The target is alpha-ribazole phosphatase from Eubacteriales: MLKLYLIRHGETDLNKPGIFFGNKDVGLNQIGKKQSEELEKAMDNIELDVIISSPLRRCIETAKGIASRKGLVINVFDELREMDFGLWEGYHYDDVARLYPDEWKKGMEDWRSMHPTNGECFKDFYSRVCNAIRTIIESYDGKNVALITHVGCMRVIVSDLLGLKEEGFWNFYFEHGKYSLLEIEEGHCTIRKINCL

The starting binder is a nanobody, numbered sequentially along its chain: EVQLVESGGGVVQPGGSLRLSCAASGFSFEYTQNYWYRQAAGIERELIASISTNGKTSYVDSVKGRFTISRDNSENTMYLQMNSLRAEDTGLYYCAAKPGRLVYLASDKPQYWGQGTLVTVSS

Folding the sequences together gives this model.
Amino acid sequence: MLKLYLIRHGETDLNKPGIFFGNKDVGLNQIGKKQSEELEKAMDNIELDVIISSPLRRCIETAKGIASRKGLVINVFDELREMDFGLWEGYHYDDVARLYPDEWKKGMEDWRSMHPTNGECFKDFYSRVCNAIRTIIESYDGKNVALITHVGCMRVIVSDLLGLKEEGFWNFYFEHGKYSLLEIEEGHCTIRKINCL
Amino acid sequence: EVQLVESGGGVVQPGGSLRLSCAASGFSFEYTQNYWYRQAAGIERELIASISTNGKTSYVDSVKGRFTISRDNSENTMYLQMNSLRAEDTGLYYCAAKPGRLVYLASDKPQYWGQGTLVTVSS
Repeated sequence: MLKLYLIRHGETDLNKPGIFFGNKDVGLNQIGKKQSEELEKAMDNIELDVIISSPLRRCIETAKGIASRKGLVINVFDELREMDFGLWEGYHYDDVARLYPDEWKKGMEDWRSMHPTNGECFKDFYSRVCNAIRTIIESYDGKNVALITHVGCMRVIVSDLLGLKEEGFWNFYFEHGKYSLLEIEEGHCTIRKINCL
Repeated sequence: EVQLVESGGGVVQPGGSLRLSCAASGFSFEYTQNYWYRQAAGIERELIASISTNGKTSYVDSVKGRFTISRDNSENTMYLQMNSLRAEDTGLYYCAAKPGRLVYLASDKPQYWGQGTLVTVSS
């Protein structure tokens, strides 16, 4: 059995309502740093064997305290980056709709085909995260794993492991600086906890 | 900050009419699915009407033909026209908005709620 502790990074200054934000490499804000400290304390009584993180600063900074207290290295997986929104990055959706109307209209008609210029197609994002989580499951069976990543990645992971396919992406929300516990055994995933401290 | 504010509730006699309004700030109704819920005392909140991003409406049987949901994107306001009101329509009426999928990628919440407006139907 794999015990997988999914952790959304702490808050950043770009985590604003309606703003597309994925590939920009910003660190934690003051709230995010406090969330990381609270998470670190909440995980003191949790036994961990492995820490895996997205390469982005906000995830590395969230993972640092846990890694230090547990005496573990942070294993970086590039495939666990958030979706790259390309030219949409940093813009409110009203502005994206005005500045990139054809891309916006296409994504409104079929969200699976959404593809911001210089960004990722949603289908490719979904696939790379699915491949990453399958590699992690194969590599760390029998271990207690903390995985620090982004809300989009966590939605893909849970949707895939529960057999919900791409549509399941919309059924889950994960809070900054909290953990959710998945237990995985013989290809069967059970959600034990969600949005915990 | 996202806010939904209901108005237009009040006391009305059976057979009467009311028009509820829900004004949004901090986001646009244009890219959302919109809902009216009602909650009678001691009962779970009940979905009664919805309007999709493309304007398709839906109603529960108990209000169908009597209530009409609508949306004015230019005023960023949703409405519930309630006709032929009955005593069982008494309750708190809540508006809600669920961001469309592209908007949800940029949103911090799967659904937003108003605080409710009271409708009392009594003789």

All structures and effects described here come from comparing computed models, not from measurement.

## Variant 1: positions 28 and 103

The binder receives alanine in place of Ser28, in CDR1, and asparagine in place of Val103, in CDR3. The serine has a backbone hydrogen bond with target Tyr93, and the valine rests against target Tyr93 and Trp104. The predicted affinity of this variant trails that of the starting design, which remains the incumbent, the best design so far.

No reliable bound arrangement emerges. A polar amide may suit the aromatic surface less well than valine does, but the effects of the two substitutions cannot be separated.

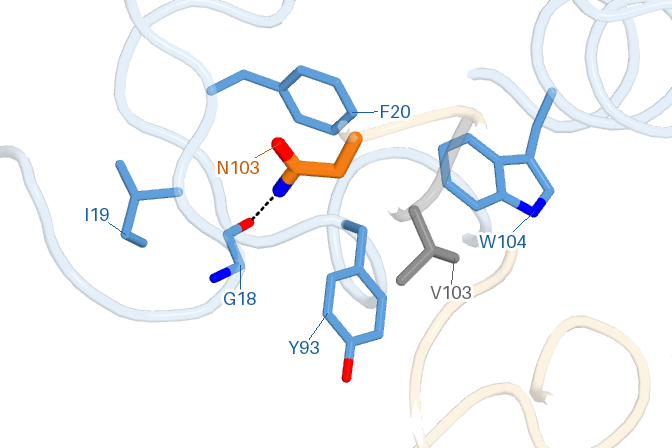
Asparagine (orange) in place of binder Val103 (gray), with target residues in blue, including Phe20, Tyr93 and Trp104. Throughout, dashed lines are the polar contacts of just the one model drawn; the text goes by what most predictions agree on, which may be fewer bonds.

## Variant 2: position 108

Glutamate stands in place of binder Asp108, a CDR3 residue with a backbone hydrogen bond to target Tyr173. With this substitution, binding would probably be much the same, and the incumbent stays.

The longer side chain forms a salt bridge with target Arg8, while the bond to Tyr173 disappears. One polar interaction may simply offset the other.

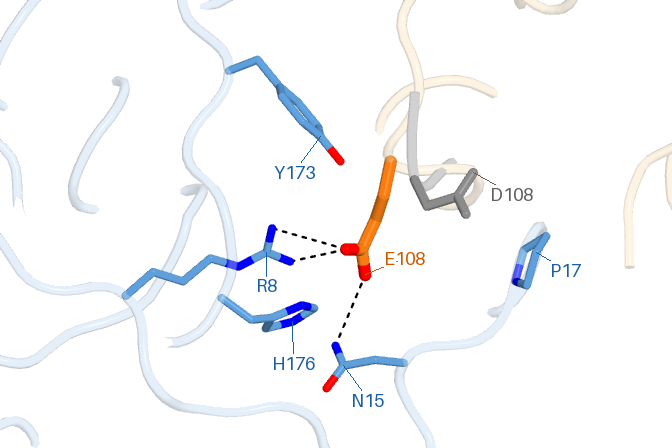
Glutamate in place of binder Asp108, with target Arg8, Asn15, Tyr173 and His176.

## Variant 3: position 101

This variant has leucine in place of Arg101, which extends from CDR3 along target Trp111 and Trp170 and forms a salt bridge with target Glu167. The binder is predicted to hold more loosely than the incumbent, so arginine is kept.

The modelled complex is too uncertain to show new contacts. Leucine offers nonpolar surface but lacks the charge and reach of arginine, making loss of the ion pair a plausible cause.

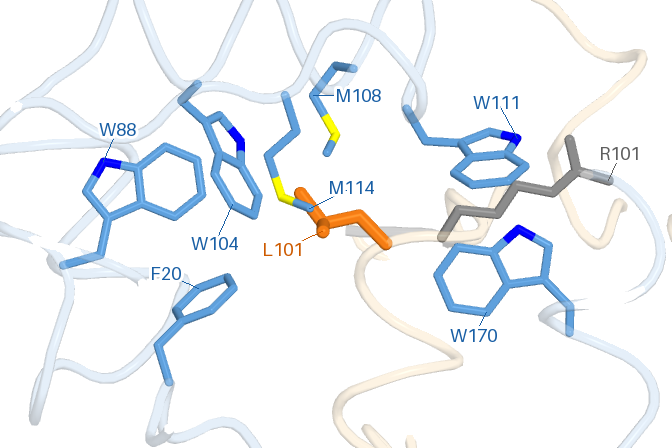
Leucine in place of binder Arg101, with target Trp111, Met114 and Trp170.

## Variant 4: position 104

Alanine goes in place of binder Tyr104, a CDR3 residue that hydrogen-bonds to target Arg155 and lies against both it and target Trp170. As far as predicted binding goes, the substitution is beneficial, and this variant becomes the incumbent.

Alanine retains only the contact with Trp170. Nearby, binder Leu102 exchanges target Trp111 for Trp88. Removing the bulky ring may let the loop settle more comfortably, which could outweigh a lost hydrogen bond.

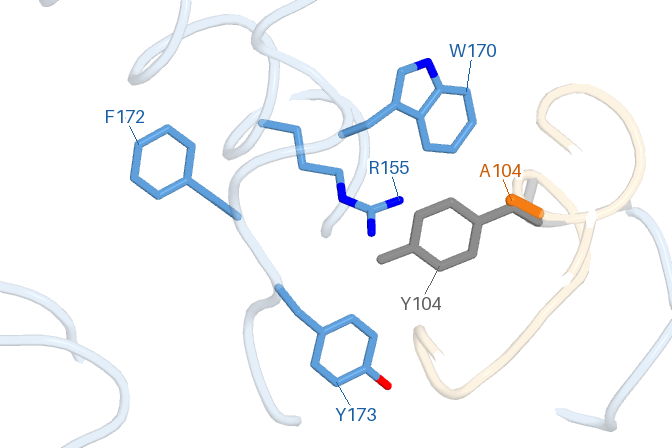
Alanine in place of binder Tyr104, with target Arg155 and Trp170.

## Variant 5: position 109

CDR3 takes tyrosine in place of Lys109, which only grazes target Tyr173. The computed affinity roughly equals that of the incumbent, and the substitution is not carried forward.

The new ring meets target Tyr93 and hydrogen-bonds to it, and binder Asp108 gains a salt bridge with target Arg8. However, binder Phe27 and Ser28 lose their hold on Tyr93, so gains and losses appear to cancel.

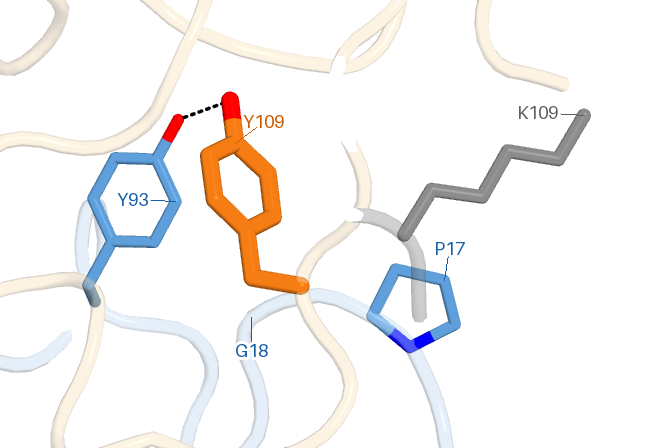
Tyrosine in place of binder Lys109, with target Pro17, Gly18 and Tyr93, the old binder overlaid on the new pose.

## Variant 6: positions 28 and 102

The binder carries tyrosine in place of Ser28 and glycine in place of Leu102. The serine has its backbone bond with target Tyr93, while the CDR3 leucine nestles among target Trp88, Trp104, Gly107, Met108 and Met114. If both substitutions were made, binding would be expected to suffer severely. The incumbent stands.

The variant cannot be placed on the target with confidence. Glycine would vacate a hydrophobic pocket and loosen the loop, although the bulk added at position 28 may also contribute.

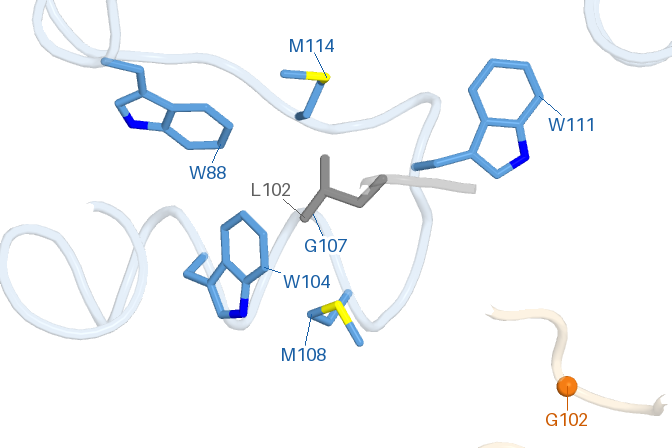
Glycine in place of binder Leu102, overlaid on the earlier design's pose, with target Trp88, Trp104, Met108 and Met114.

## Variant 7: position 110

Phenylalanine appears in place of binder Pro110, a CDR3 residue lying against target Tyr173. The prediction is for a far tighter binder, and the variant, which also carries Ala104, becomes the incumbent.

The ring settles against target Pro17, and contacts shift elsewhere. Binder Ser28 moves its backbone bond from target Tyr93 to Asp94, binder Tyr31 reaches target Ala97, and binder Leu105 reaches target Phe122. Aromatic rings pair well with proline, and removing the binder's own proline frees its backbone. Either could underlie the gain.

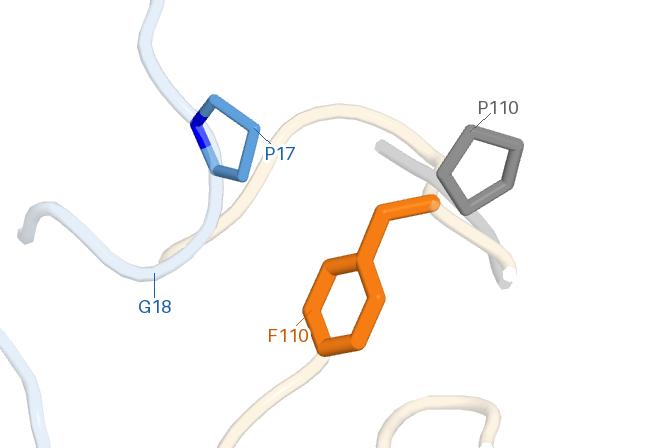
Phenylalanine in place of binder Pro110, with target Pro17 and Gly18, the old binder overlaid on the new pose.

## Variant 8: position 27

CDR1 has leucine in place of Phe27, which only brushes target Tyr93 and Asp94. For modelled binding, the substitution is detrimental, and phenylalanine stays.

Leucine makes only marginal contact with Tyr93, so the local contacts explain little. The neighbouring binder Ser28 shifts its backbone bond from Asp94 back to Tyr93, which suggests that the ring helps position the loop.

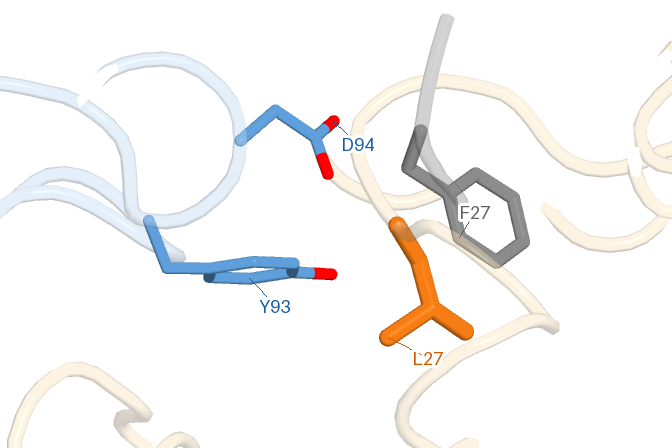
Leucine in place of binder Phe27, with target Tyr93 and Asp94.

## Variant 9: position 28

Lysine stands in place of binder Ser28, which hydrogen-bonds to target Asp94 through both backbone and side chain. The predicted affinity falls far behind that of the incumbent, which is retained.

Lysine touches Asp94 but forms neither hydrogen bonds nor a salt bridge with it. A short, well-placed hydroxyl apparently serves this carboxylate better than an opposite charge on a long, flexible chain.

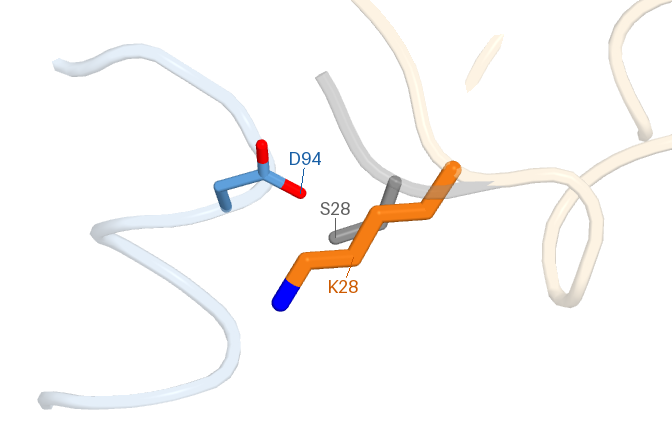
Lysine in place of binder Ser28, with target Asp94.

## Variant 10: positions 31 and 107

The binder takes phenylalanine in place of Tyr31 in CDR1 and threonine in place of Ser107 in CDR3. The tyrosine contacts target Tyr93, Ala97, Trp104 and Met108, and the serine sits against target Gly18. Were this pair adopted, binding is predicted to be badly compromised, so the incumbent remains.

Phe31 keeps the same partners, but Thr107 scarcely reaches target Pro17 and Gly18. Binder Lys109 loses target Tyr173, and binder Phe110 loses target Pro17. The branched threonine may displace this stretch of CDR3, though a cost from the missing tyrosine hydroxyl cannot be excluded.

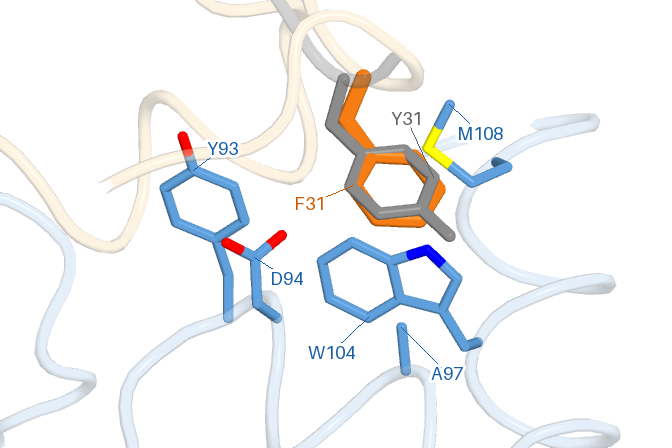
Phenylalanine in place of binder Tyr31, with target Tyr93, Ala97, Trp104 and Met108.

## Variant 11: positions 108 and 109

This variant combines glutamate in place of Asp108 with tyrosine in place of Lys109. In the incumbent, the aspartate pairs with target Arg8 and the lysine lies along target Tyr173. The resulting binder is computed to be tighter and becomes the incumbent.

Glu108 keeps the salt bridge, adds hydrogen bonds to target Asn15 and His176, and touches target Lys16. Tyr109 rests against Tyr173 and makes a backbone hydrogen bond with it. Each substitution was about neutral alone in an earlier design, so the benefit may depend on their pairing, on the loop arrangement that accompanies binder Phe110, or on both.

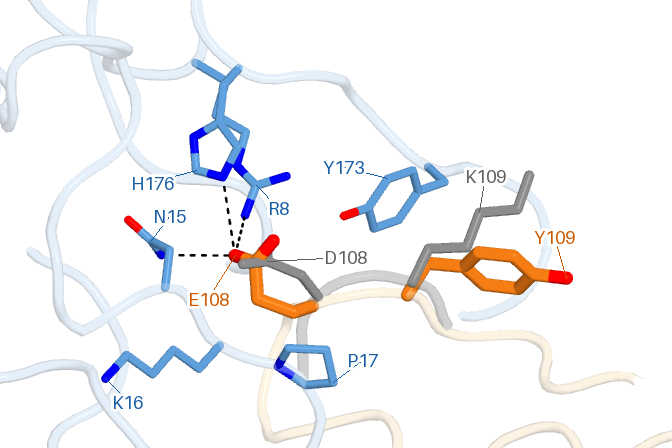
Glutamate and tyrosine in place of binder Asp108 and Lys109, with target Arg8, Asn15, Lys16, Tyr173 and His176.

## Variant 12: positions 102 and 110

Tyrosine goes in place of both Leu102 and Phe110 of the binder. The leucine occupies the pocket lined by target Trp88, Trp104, Gly107, Met108 and Met114, and the phenylalanine touches target Pro17 and Tyr93. Where predicted binding is concerned, the pair is strongly detrimental and is set aside.

Tyr102 gains target Trp111 but loses Trp88 and Met114. Tyr110 keeps Pro17, loses Tyr93 and hydrogen-bonds to the backbone of target Gly18. A rigid, polar-tipped ring may fit the leucine pocket poorly, but neither substitution is tested alone.

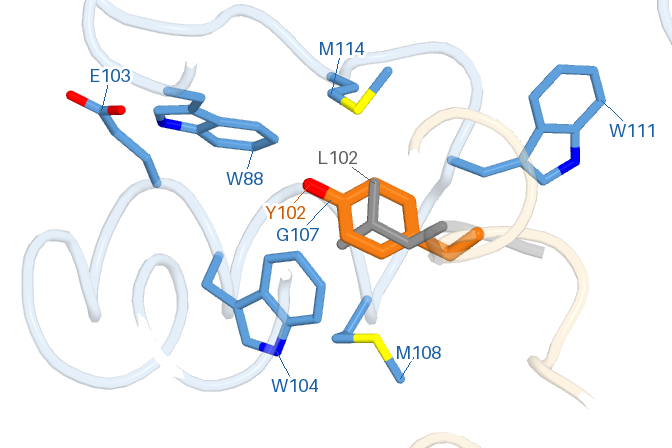
Tyrosine in place of binder Leu102, with target Trp88, Trp104, Met108, Trp111 and Met114.

## Variant 13: positions 104 and 105

CDR3 receives isoleucine in place of Ala104 and lysine in place of Leu105. The alanine touches target Trp170, and the leucine sits among target Phe85, Met114, Phe122, Phe169 and Trp170. The modelled affinity trails that of the incumbent, and neither substitution is kept.

Ile104 adds contact and a backbone hydrogen bond with target Arg155. Lys105 stays in the pocket and bonds to the backbone of target Trp111. That bond probably does not repay the cost of burying a charge, and renewed bulk at position 104 may add to the penalty.

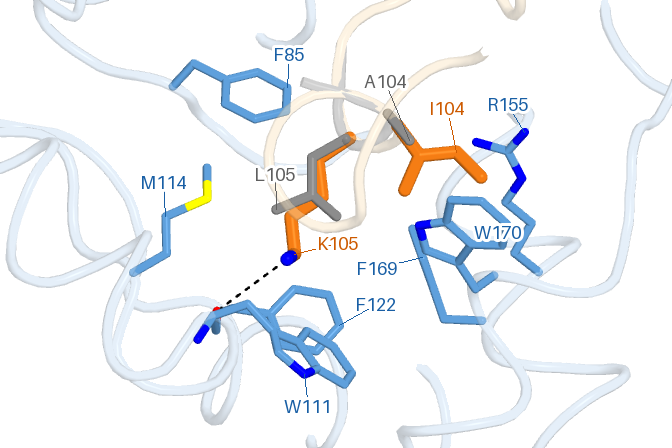
Isoleucine and lysine in place of binder Ala104 and Leu105, with target Phe85, Trp111, Phe122, Arg155 and Trp170.

## Variant 14: position 105

Phenylalanine stands in place of binder Leu105, in the same largely aromatic pocket. If this substitution were made, binding would be expected to change little, and the incumbent keeps leucine.

The ring retains the partners of leucine and adds target Phe20 and Trp111, while binder Ser28 loses its backbone bond to target Tyr93. The pocket seems to tolerate a larger hydrophobic group without rewarding it.

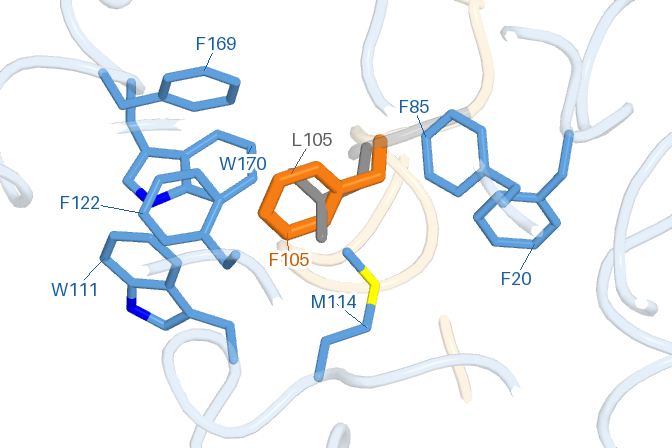
Phenylalanine in place of binder Leu105, with target Phe20, Phe85, Trp111, Phe122 and Phe169.

## Variant 15: position 106

The binder has isoleucine in place of Ala106, a CDR3 residue that lies against target Gly18 and Phe20. The prediction is for looser binding than that of the incumbent, so alanine stays.

Isoleucine additionally reaches target Ile19 and Tyr93, but binder Leu102 loses target Trp88 and binder Ser28 loses its bond to Tyr93. The branched side chain may act as a wedge, gaining local contact at the expense of the fit elsewhere.

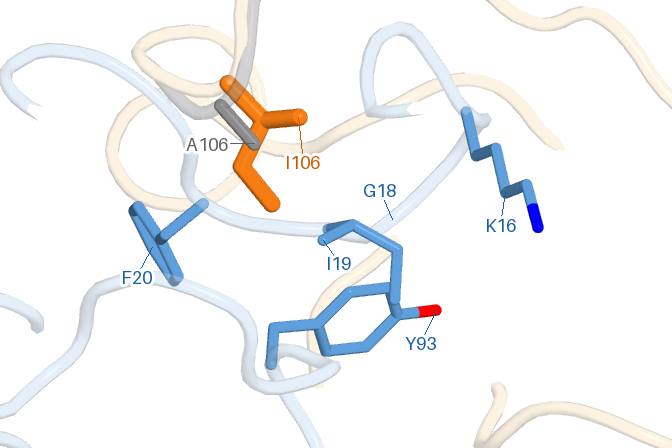
Isoleucine in place of binder Ala106, with target Gly18, Ile19, Phe20 and Tyr93.

## Variant 16: positions 105 and 106

CDR3 carries isoleucine in place of Leu105, which fills the aromatic pocket, and valine in place of Ala106, which adjoins target Gly18 and Phe20. In terms of computed binding, the pair is detrimental, and the incumbent is unchanged.

Ile105 no longer reaches target Phe122 or Phe169, while Val106 adds target Ile19. Both residues branch close to the backbone, which could underfill the pocket at one position and crowd the target loop at the other. Their separate contributions are unresolved.

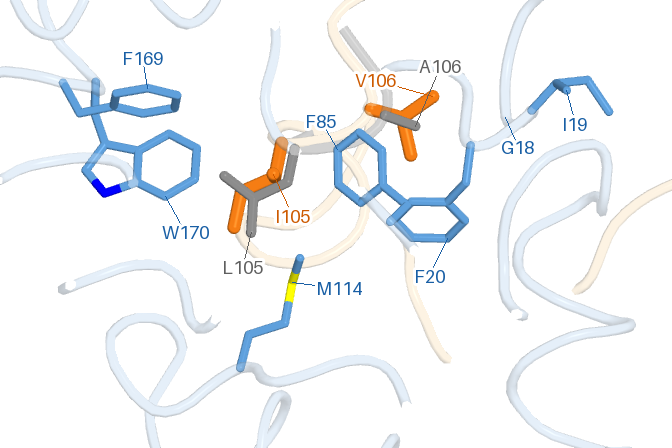
Isoleucine and valine in place of binder Leu105 and Ala106, with target Ile19, Phe20, Phe85, Phe169 and Trp170.

## Variant 17: position 103

Alanine goes in place of binder Val103, which contacts target Tyr93 and Trp104. The predicted affinity about matches that of the incumbent, and valine is retained.

Alanine keeps Tyr93 and gives up Trp104, so the full bulk of valine appears dispensable. The loss in variant 1 may therefore reflect the polarity of asparagine or the accompanying substitution of binder Ser28.

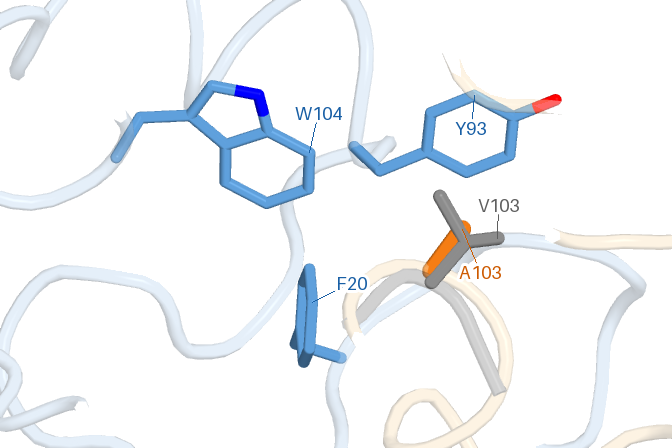
Alanine in place of binder Val103, with target Phe20, Tyr93 and Trp104.

## What the predictions favor

The best design overall is variant 11, which is predicted to bind far better than the start. It carries alanine in place of Tyr104, glutamate in place of Asp108, tyrosine in place of Lys109 and phenylalanine in place of Pro110.

Its sequence is: EVQLVESGGGVVQPGGSLRLSCAASGFSFEYTQNYWYRQAAGIERELIASISTNGKTSYVDSVKGRFTISRDNSENTMYLQMNSLRAEDTGLYYCAAKPGRLVALASEYFQYWGQGTLVTVSS

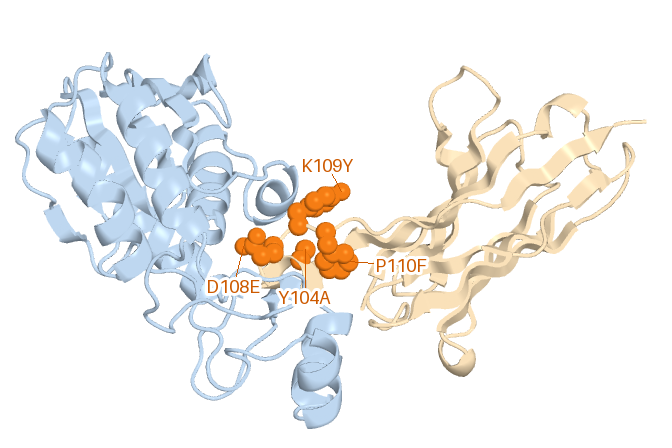
The final complex, with the target in pale blue, the binder in pale orange and the side chains that differ from the start as orange spheres.

The predictions favor a binder whose CDR3 fills the target's hydrophobic pockets, with leucine at position 102 and leucine or phenylalanine at 105. Alanine is preferred at the flanking positions 104 and 106, and either valine or alanine serves at 103. Binder Phe110, against target Pro17, brings the largest predicted gain from a single substitution.

Around this core, the models favor binder Arg101 paired with target Glu167, and binder Glu108 and Tyr109 together, facing target Arg8, Asn15, His176 and Tyr173. In CDR1 they favor Ser28 bonded to target Asp94, with Phe27 beside it and Tyr31 against the target's helical surface.

They disfavor leucine at binder position 27 or 101, lysine at 28 and branched bulk at 106. On the less certain evidence of paired substitutions, they also disfavor glycine or tyrosine at 102, asparagine at 103, a charge or isoleucine at 105, and threonine at 107 combined with phenylalanine at 31.